Substitutions in a minibinder against TrmI

How does a small protein grip a surface made largely of glycines, polar side chains and flexible lysines? That is the problem posed by this patch of strands and loops on the bacterial tRNA (adenine(58)-N(1))-methyltransferase TrmI. The structures, and each verdict on whether binding strengthens, weakens or holds steady, come from computation rather than measurement.

Target sequence: MIRKGDHVLLVSPEGKEFLVTVEEGKSFGTHKGNINLTSLIGKEYGIEIESSKGIIFRAVRPTIYDFIKRVKRQTQIIYPKDIGYILLRLNVQSGSRVIECGTGSGSLTMALAYGVKPFGKVYSYDRRAEFSQLARENLAKVGLDYYVEFKVRDAREGFEEKEVDAVFIDVKEPEELVKSAWNSLRPGSPIGFLLPTANQASNLLKVLPQEGFLVTELVEILLRRYKTNPERLRPDDLMNAHTGYLLFARKVL

Starting binder, 91 residues: GYLEITVKVPGAKSWEDQDKHSQAEKDKLVNKLSDAYEAYLKENGLTEDDFIDDMDAGKGPVEIKDGNAILVEKMKFKDPDRKNAYITLNN

This is the structural model for those sequences.
């Protein structure tokens, strides 16, 4: 049952998606007419709702993907295709303690928080207070900020946590953080990096073995979307081919 | 490029709080924008599939500018060679 303050994903006949918050007395305007959000209160998810132009939308449950895709941005974000693989390679689960360096706008932070809840914690570092605050606001919209300790400080001073289950680093000069990450990780546990260039990847491939890490994978994730009309099934016209390299390693002794 | 449709509404400050307007008033404003969009697509032989799905969610398209409420919708064309198009309406 949909209640005031709940989030709804409105889906047009053409498959366009609109993430809204249900509020009494509010409407959501689209190029397909106006949708009365009050009329959703007390209804089940999965129902149809008619716009002021007679266009039928479906009102479905948003997923964490829908929220991550739509974080308010002041930075380049990590895209969902990369986030999905990161969560797997970092073995993120309820109870995990995870360090993230490079909070940014909070897209990965939100996914990590969702994965570690209710028993775990994300320790998210960014020296820029405005980005940390933006990320906190993004997570608060979905009630996930509780699972994150936002740390506004220069991570080159060292990570404060010990015996964490994973570390993820998305900063300009990640090699400066490798020793601190090693000190914070449980033995045998994973670290991951997002690296925009091949030169950064090459440099880390040289540094990591010298600092007690066994490199396990360097990868690029390519996602090709397809149109969903069975009568005209073909690749979508737009594809982002490169969003960065992902590098993973394990702490060894 | 993108298609930008603007509906200008005198008396802007009352539109910052949608609660102060009836559902019929809200619908009329949005329908004007929707009608212009439909007309543009028909006139130019376009469909919804000619646009990138990057509309912002969670907000109505109303902005306050220069003392007017401005209902603005921007829709980015998939075709990179297509120039910006602008439609402005008065309520």
């Amino acid at each position: 049952m949909i209640r005031k303050g709940d989030h709804v994903l409105l889906v047009s006949p053409e498959g366009k998606e609109f993430l809204v918050t249900v509020e009494e007395g509010k409407s959501f305007g689209t190029h397909k007419g106006n949708i009365n959000l009050t009329s959703l209160i007390g209804k089940e998810y999965g129902i149809e709702i008619e716009s002021s132009k007679g266009i039928i939308f479906r009102a479905v449950r948003p997923t964490i993907y829908d929220f991550i895709k739509r974080v308010k941005r002041q930075t380049q974000i990590i895209y969902p295709k990369d986030i999905g693989y990161i969560l797997l390679r970092l073995n993120v689960q309820s109870g995990s303690r995870v360090i993230e360096c490079g909070t940014g706008s909070g897209s990965l932070t939100m996914a990590l928080a969702y994965g570690v809840k209710p028993f775990g914690k994300v320790y998210s570092y960014d020296r820029r207070a405005e980005f940390s605050q933006l990320a906190r606001e993004n997570l608060a919209k979905v009630g996930l900020d509780y699972y994150v300790e936002f740390k506004v400080r220069d991570a080159r001073e060292g990570f404060e946590e010990k015996e964490v289950d994973a570390v993820f680093i998305d900063v300009k000069e990640p090699e400066e953080l490798v020793k601190s990450a090693w000190n914070s990780l449980r033995p045998g546990s994973p670290i991951g990096f997002l690296l925009p260039t091949a030169n950064q990847a090459s440099n880390l491939l040289k540094v990591l073995p010298q600092e007690g890490f066994l490199v396990t994978e360097l990868v690029e994730i390519l996602l090709r979307r397809y149109k969903t009309n069975p009568e005209r099934l073909r690749p979508d016209d737009l594809m982002n081919a490169h969003t960065g390299y992902l590098l993973f390693a394990r702490k060894v002794l | 490029g993108y298609l930008e449709i603007t509906v200008k509404v005198p008396g802007a400050k009352s539109w910052e709080d949608q609660d102060k307007h009836s559902q019929a008033e809200k619908d009329k404003l949005v329908n004007k924008l929707s009608d212009a969009y439909e007309a543009y697509l028909k006139e130019n032989g376009l469909t919804e599939d000619d646009f990138i799905d990057d509309m912002d969610a969670g907000k109505g398209p109303v902005e306050i500018k220069d003392g007017n409420a401005i209902l603005v919708e921007k829709m980015k064309f998939k075709d990179p060679d297509r120039k910006n198009a602008y439609i402005t309406l008065n309520n």

Each mutant is made from the best design so far and compared with it. Its substitutions carry forward only where stated.

1. Binder M75, on the third strand, rests against target H31, and binder K78 lies near the like-charged target K227. What follows from M to R at position 75 with K to Q at position 78? Prediction: A large loss, with no reliably modelled complex. Arginine may suit the histidine poorly, but either substitution could be responsible.

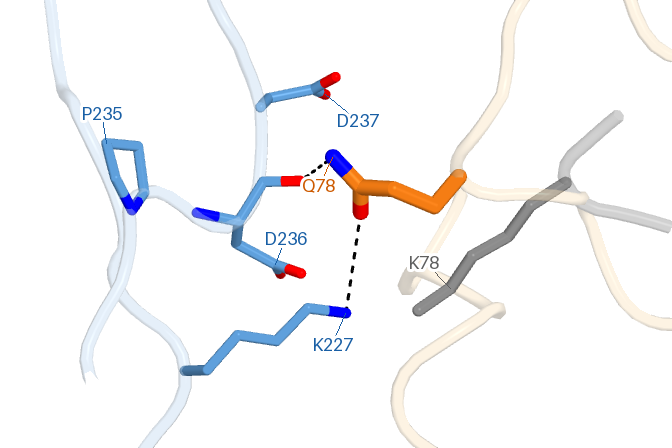
K to Q at position 78 near target K227 and D237, with the old side chain gray, the new one orange and target residues blue. In every panel, a dashed line is a polar contact in that particular model; a bond that most other predictions lack is treated as absent in the text.

2. Binder S34, on the second helix, hydrogen-bonds to the backbone of target H31 and touches target K53. What does S to D at position 34 do? Prediction: Computed affinity falls sharply, and the binder's placement becomes uncertain. Aspartate is larger and cannot donate a hydrogen bond as serine does, which may matter so near the target backbone.

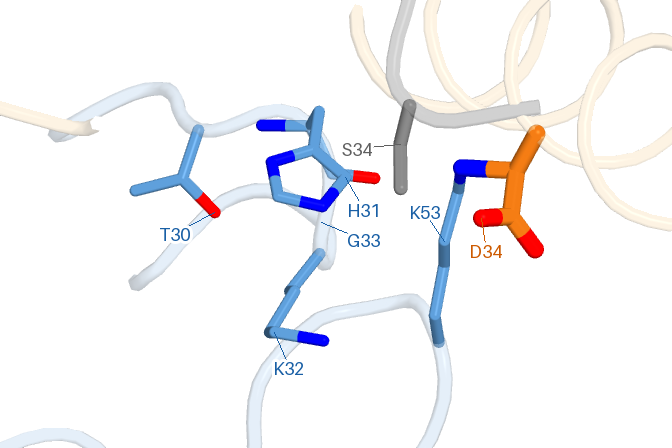
S to D at position 34, with target H31 and K53.

3. Binder N31 hydrogen-bonds to target S52 and touches target K53, while binder loop residue A57 meets target F18. How do N to Q at position 31 and A to F at position 57 fare? Prediction: The pair is computed to be strongly unfavorable. No dependable interface emerges; added bulk at either position could be the cause.

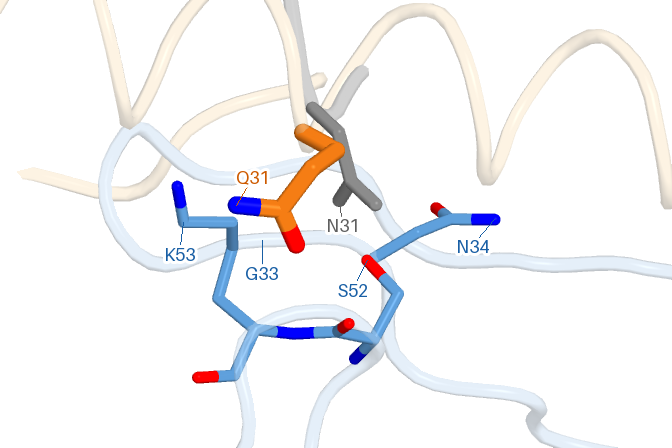
N to Q at position 31, overlaid on the earlier pose beside target S52 and K53.

4. Binder D27, on the second helix, hydrogen-bonds to target N34 and lies against target S52. What about D to Y at position 27? Prediction: A large loss of modelled affinity, leaving the docking unresolved. The ring probably cannot reproduce aspartate's short polar contact.

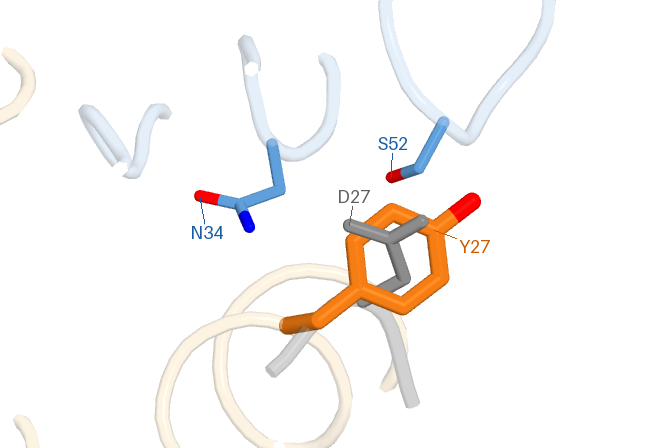
D to Y at position 27, overlaid on the earlier pose beside target N34 and S52.

5. Binder loop residue E48 forms a salt bridge with target K32 and a hydrogen bond with target H31, but sits near acidic target E14. What comes of E to K at position 48? Prediction: The reversal is expected to be highly deleterious, and no clear binding mode remains. Attraction to target K32 seems to matter more than repulsion from E14.

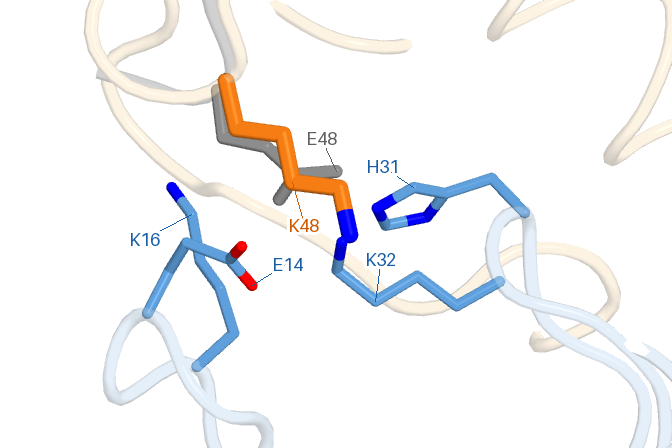
E to K at position 48, overlaid on the earlier pose near target E14, H31 and K32.

6. Binder Y37 leans on target H31, and binder E48 engages target H31 and K32. What is the effect of Y to R at position 37 with E to Q at position 48? Prediction: Modelled affinity falls steeply, and new contacts cannot be assigned. Losing the aromatic contact, the salt bridge or both may explain it.

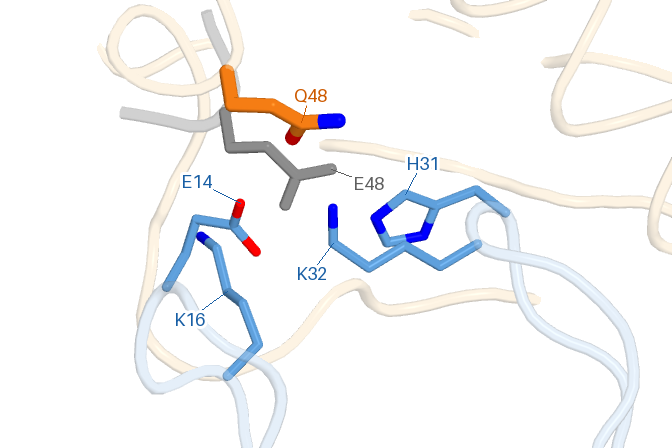
E to Q at position 48, overlaid on the earlier pose near target H31 and K32.

7. Binder V30, on the second helix, nestles against target G29, G33 and N34. How does V to H at position 30 compare? Prediction: A loss, with the binder's position in doubt. A compact nonpolar group likely fits this glycine-lined patch better than a polar ring.

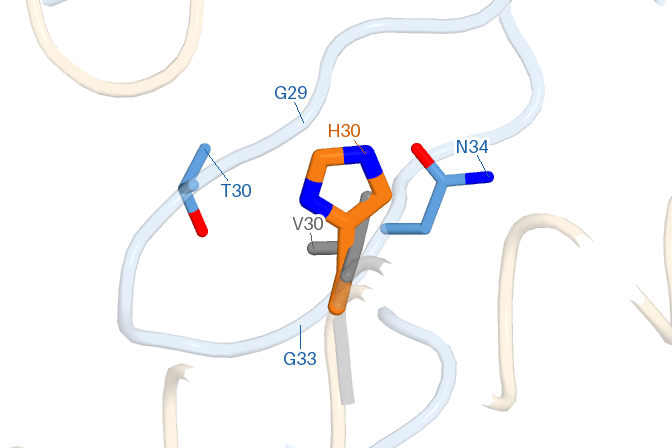
V to H at position 30, with target G29, G33 and N34.

8. Binder S34 bonds to the backbone of target H31. What happens with S to Q at position 34? Prediction: This is computed to be very unfavorable and yields no trustworthy complex. Since neutral glutamine and charged aspartate both fare badly, size or hydrogen-bond geometry is the likelier constraint.

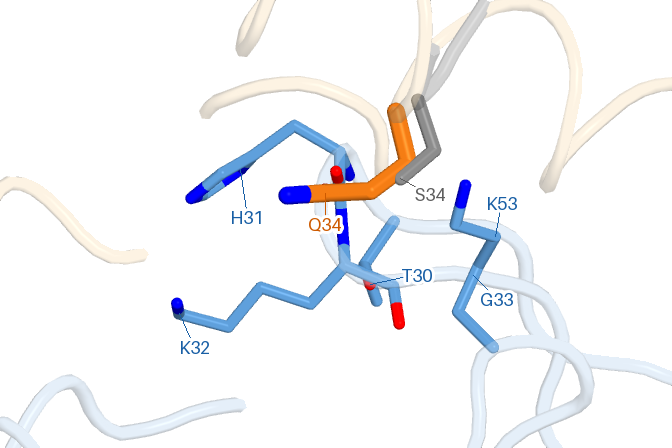
S to Q at position 34, overlaid on the earlier pose beside target H31 and K53.

9. Binder N31 contacts target S52 and K53, and binder A57 touches target F18. What do N to D at position 31 and A to V at position 57 bring? Prediction: A large computed loss, without a settled arrangement. The amide's hydrogen-bond donor may be missed, or valine may crowd the loop.

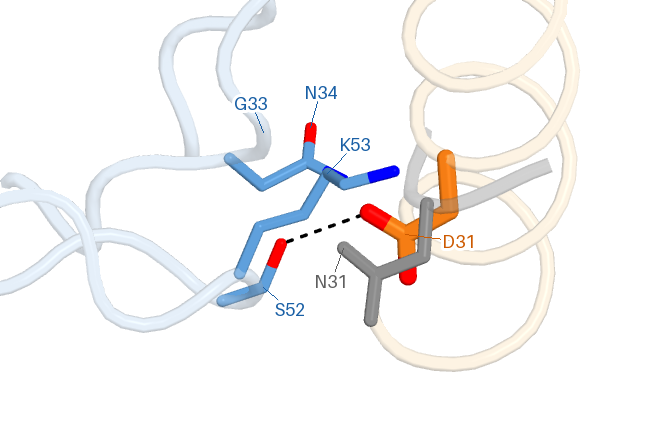
N to D at position 31, with target S52 and K53.

10. Binder loop residue M55 lies on target F18, while binder E73, on the third strand, only grazes target H31. What of M to D at position 55 with E to L at position 73? Prediction: Computed affinity rises, and both substitutions carry forward. Binder D55 has no persistent partner, and L73 packs against target H31. Binder L33 leaves that histidine, while binder S34 gains a hydrogen bond to target K53. Nonpolar packing by leucine is a plausible reason, though neither substitution is tested alone.

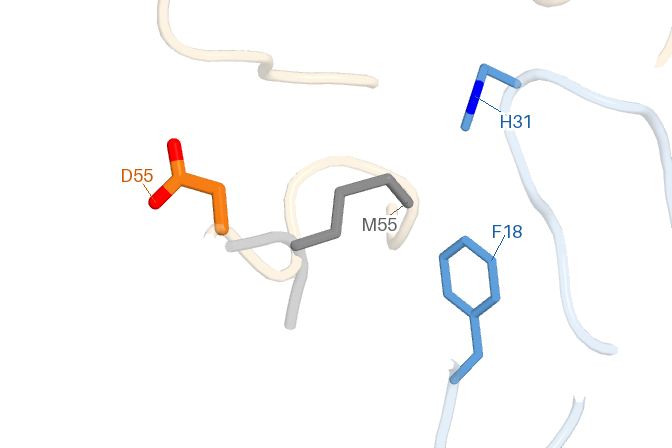
M to D at position 55, with target F18 and H31.

11. Binder Q23 hydrogen-bonds to target S27 and N36, and binder N31 to target S52. How do Q to S at position 23 and N to Y at position 31 perform? Prediction: Together they are expected to be severely deleterious, and the interface cannot be placed reliably. Serine may be too short, or tyrosine too bulky, to keep those bonds.

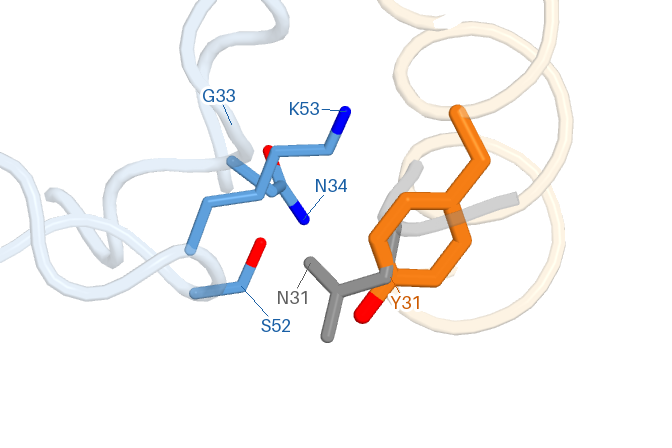
N to Y at position 31, with target S52 and K53.

12. Binder V30 covers target G29, G33 and N34, and binder E38 forms a salt bridge with target K53. What follows from V to I at position 30 with E to K at position 38? Prediction: Modelled affinity falls greatly, with no convincing docking. Lysine may repel target K53, and isoleucine's extra carbon could also interfere.

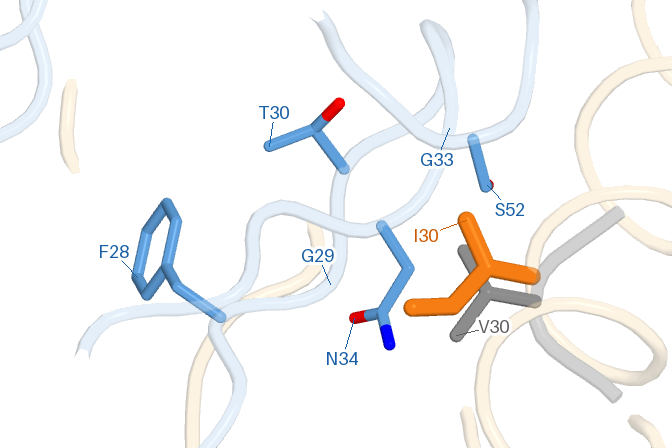
V to I at position 30, overlaid on the earlier pose near target G29, G33 and N34.

13. Binder E48 pairs with target K32 and hydrogen-bonds to target H31. What does E to D at position 48 do? Prediction: A gain, making this the best design so far. Binder D48 keeps the salt bridge, drops the histidine bond and touches target E14 despite their like charges. The backbone of binder F51 bonds to target K16, and binder P61 meets target F18 and T30, though binder Q23 loses its bond to target N36. The shorter acid may let the loop settle differently while retaining its charge.

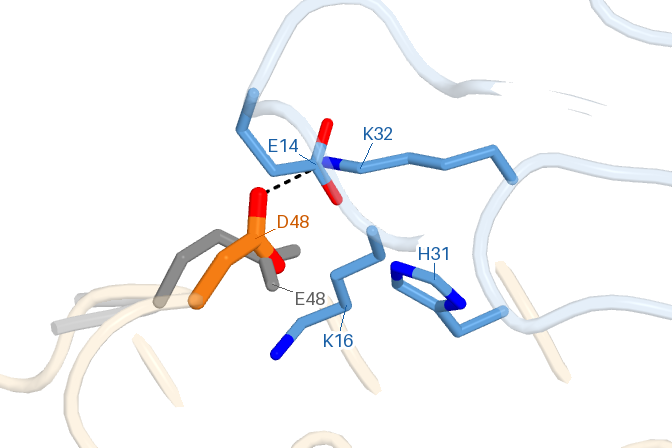
E to D at position 48, with target E14, K16 and K32.

14. Binder Y37 rests on target H31, and binder D49 pairs with target K227 near acidic target D237. What results from Y to L at position 37 with D to E at position 49? Prediction: The mutant is computed to be strongly unfavorable. Binder L37 still touches the histidine, but binder E49 holds no lasting contact. Binder S34 and F51 lose their bonds to target K53 and K16, and binder D48 stops touching target E14. The lost salt bridge or the missing ring could underlie this loosening.

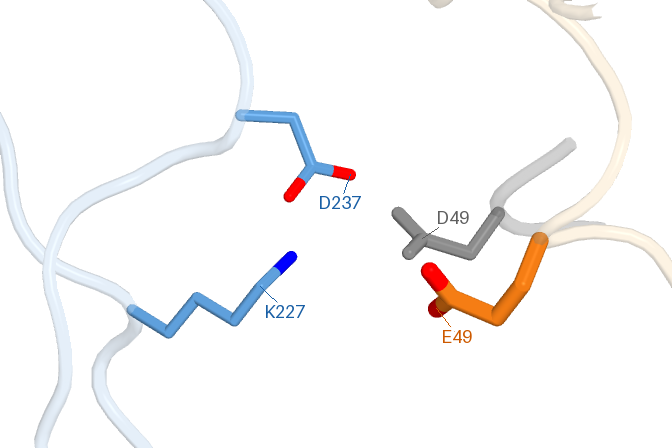
D to E at position 49, with target K227 and D237.

15. Binder V30 sits on target G29, G33 and N34, and binder S34 bonds to target H31 and K53. What about V to N at position 30 with S to Y at position 34? Prediction: A large expected loss, with no well-defined complex. This fits a need for a small residue at position 34, although polarity at position 30 may contribute.

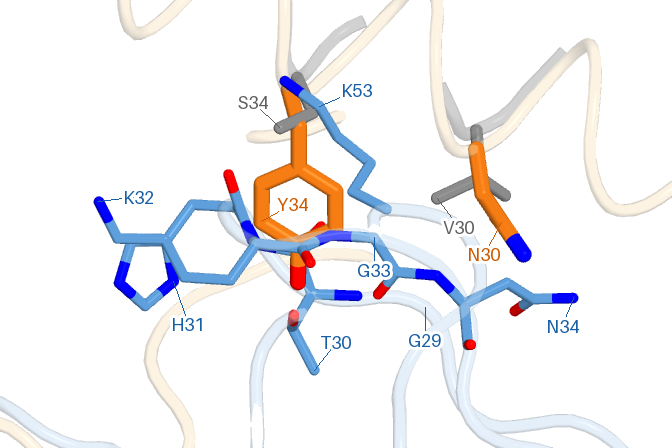
S to Y at position 34 and V to N at position 30, overlaid on the earlier pose near target G29, H31 and K53.

16. Binder loop residue G60 makes only glancing contact with target F28 and G29. How does G to V at position 60 fare? Prediction: It is computed to be favorable and is kept. The binder shifts, with V60 lying against target G29 and T30 and making a main-chain hydrogen bond to G29. Binder D19 pairs with target K26, the backbone of binder D54 replaces that of F51 at target K16, and binder D55 reaches target R70. Binder D48 and P61 stop packing against target E14 and F18, respectively. Valine favors extended backbones, so it may help align the loop with the target strand.

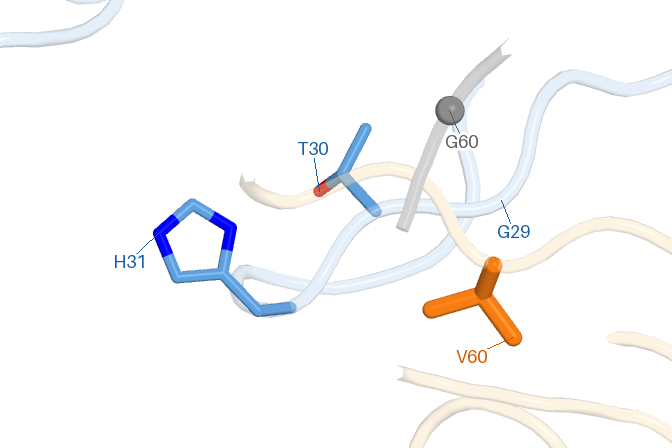
G to V at position 60 beside target G29, T30 and H31, with the old binder overlaid on the new pose.

The best design overall carries M to D at position 55, E to L at position 73, E to D at position 48 and G to V at position 60. It shows a large predicted gain over the start, and its interface is confidently modelled.

Final sequence: GYLEITVKVPGAKSWEDQDKHSQAEKDKLVNKLSDAYEAYLKENGLTDDDFIDDDDAGKVPVEIKDGNAILVLKMKFKDPDRKNAYITLNN

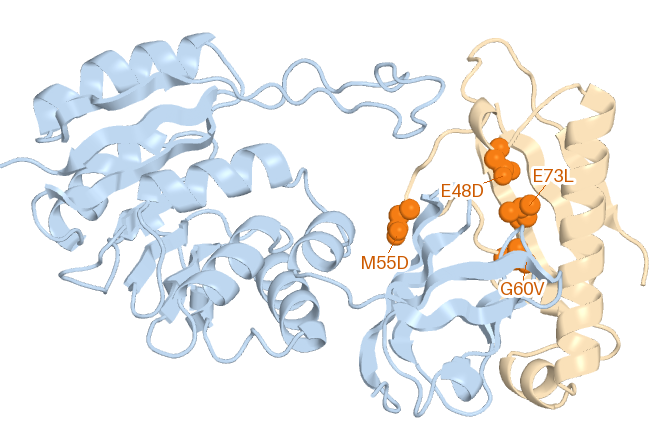
The final complex, with the target pale blue, the binder pale orange and side chains that differ from the start as orange spheres.

What does this target want from a binder? The predictions favor a closely fitted second helix: compact V30 over target G29 and G33, small S34 at the backbone of target H31, and short polar D27 and N31 facing target N34 and S52. Around target H31, they favor packing by binder Y37 and L73. In the binder's loop, they favor valine at position 60 alongside target G29, and an acid at position 48, preferably aspartate, for target K32. Binder acids also meet other target lysines: D35 and E38 at K53, and D49 at K227.

The predictions disfavor larger residues at binder position 34, rings at 27 and 30, and positive charge at 48. Changes at binder positions 31, 37, 38 and 49 also accompany large predicted losses, but that evidence, like the support for L73, comes only from paired substitutions.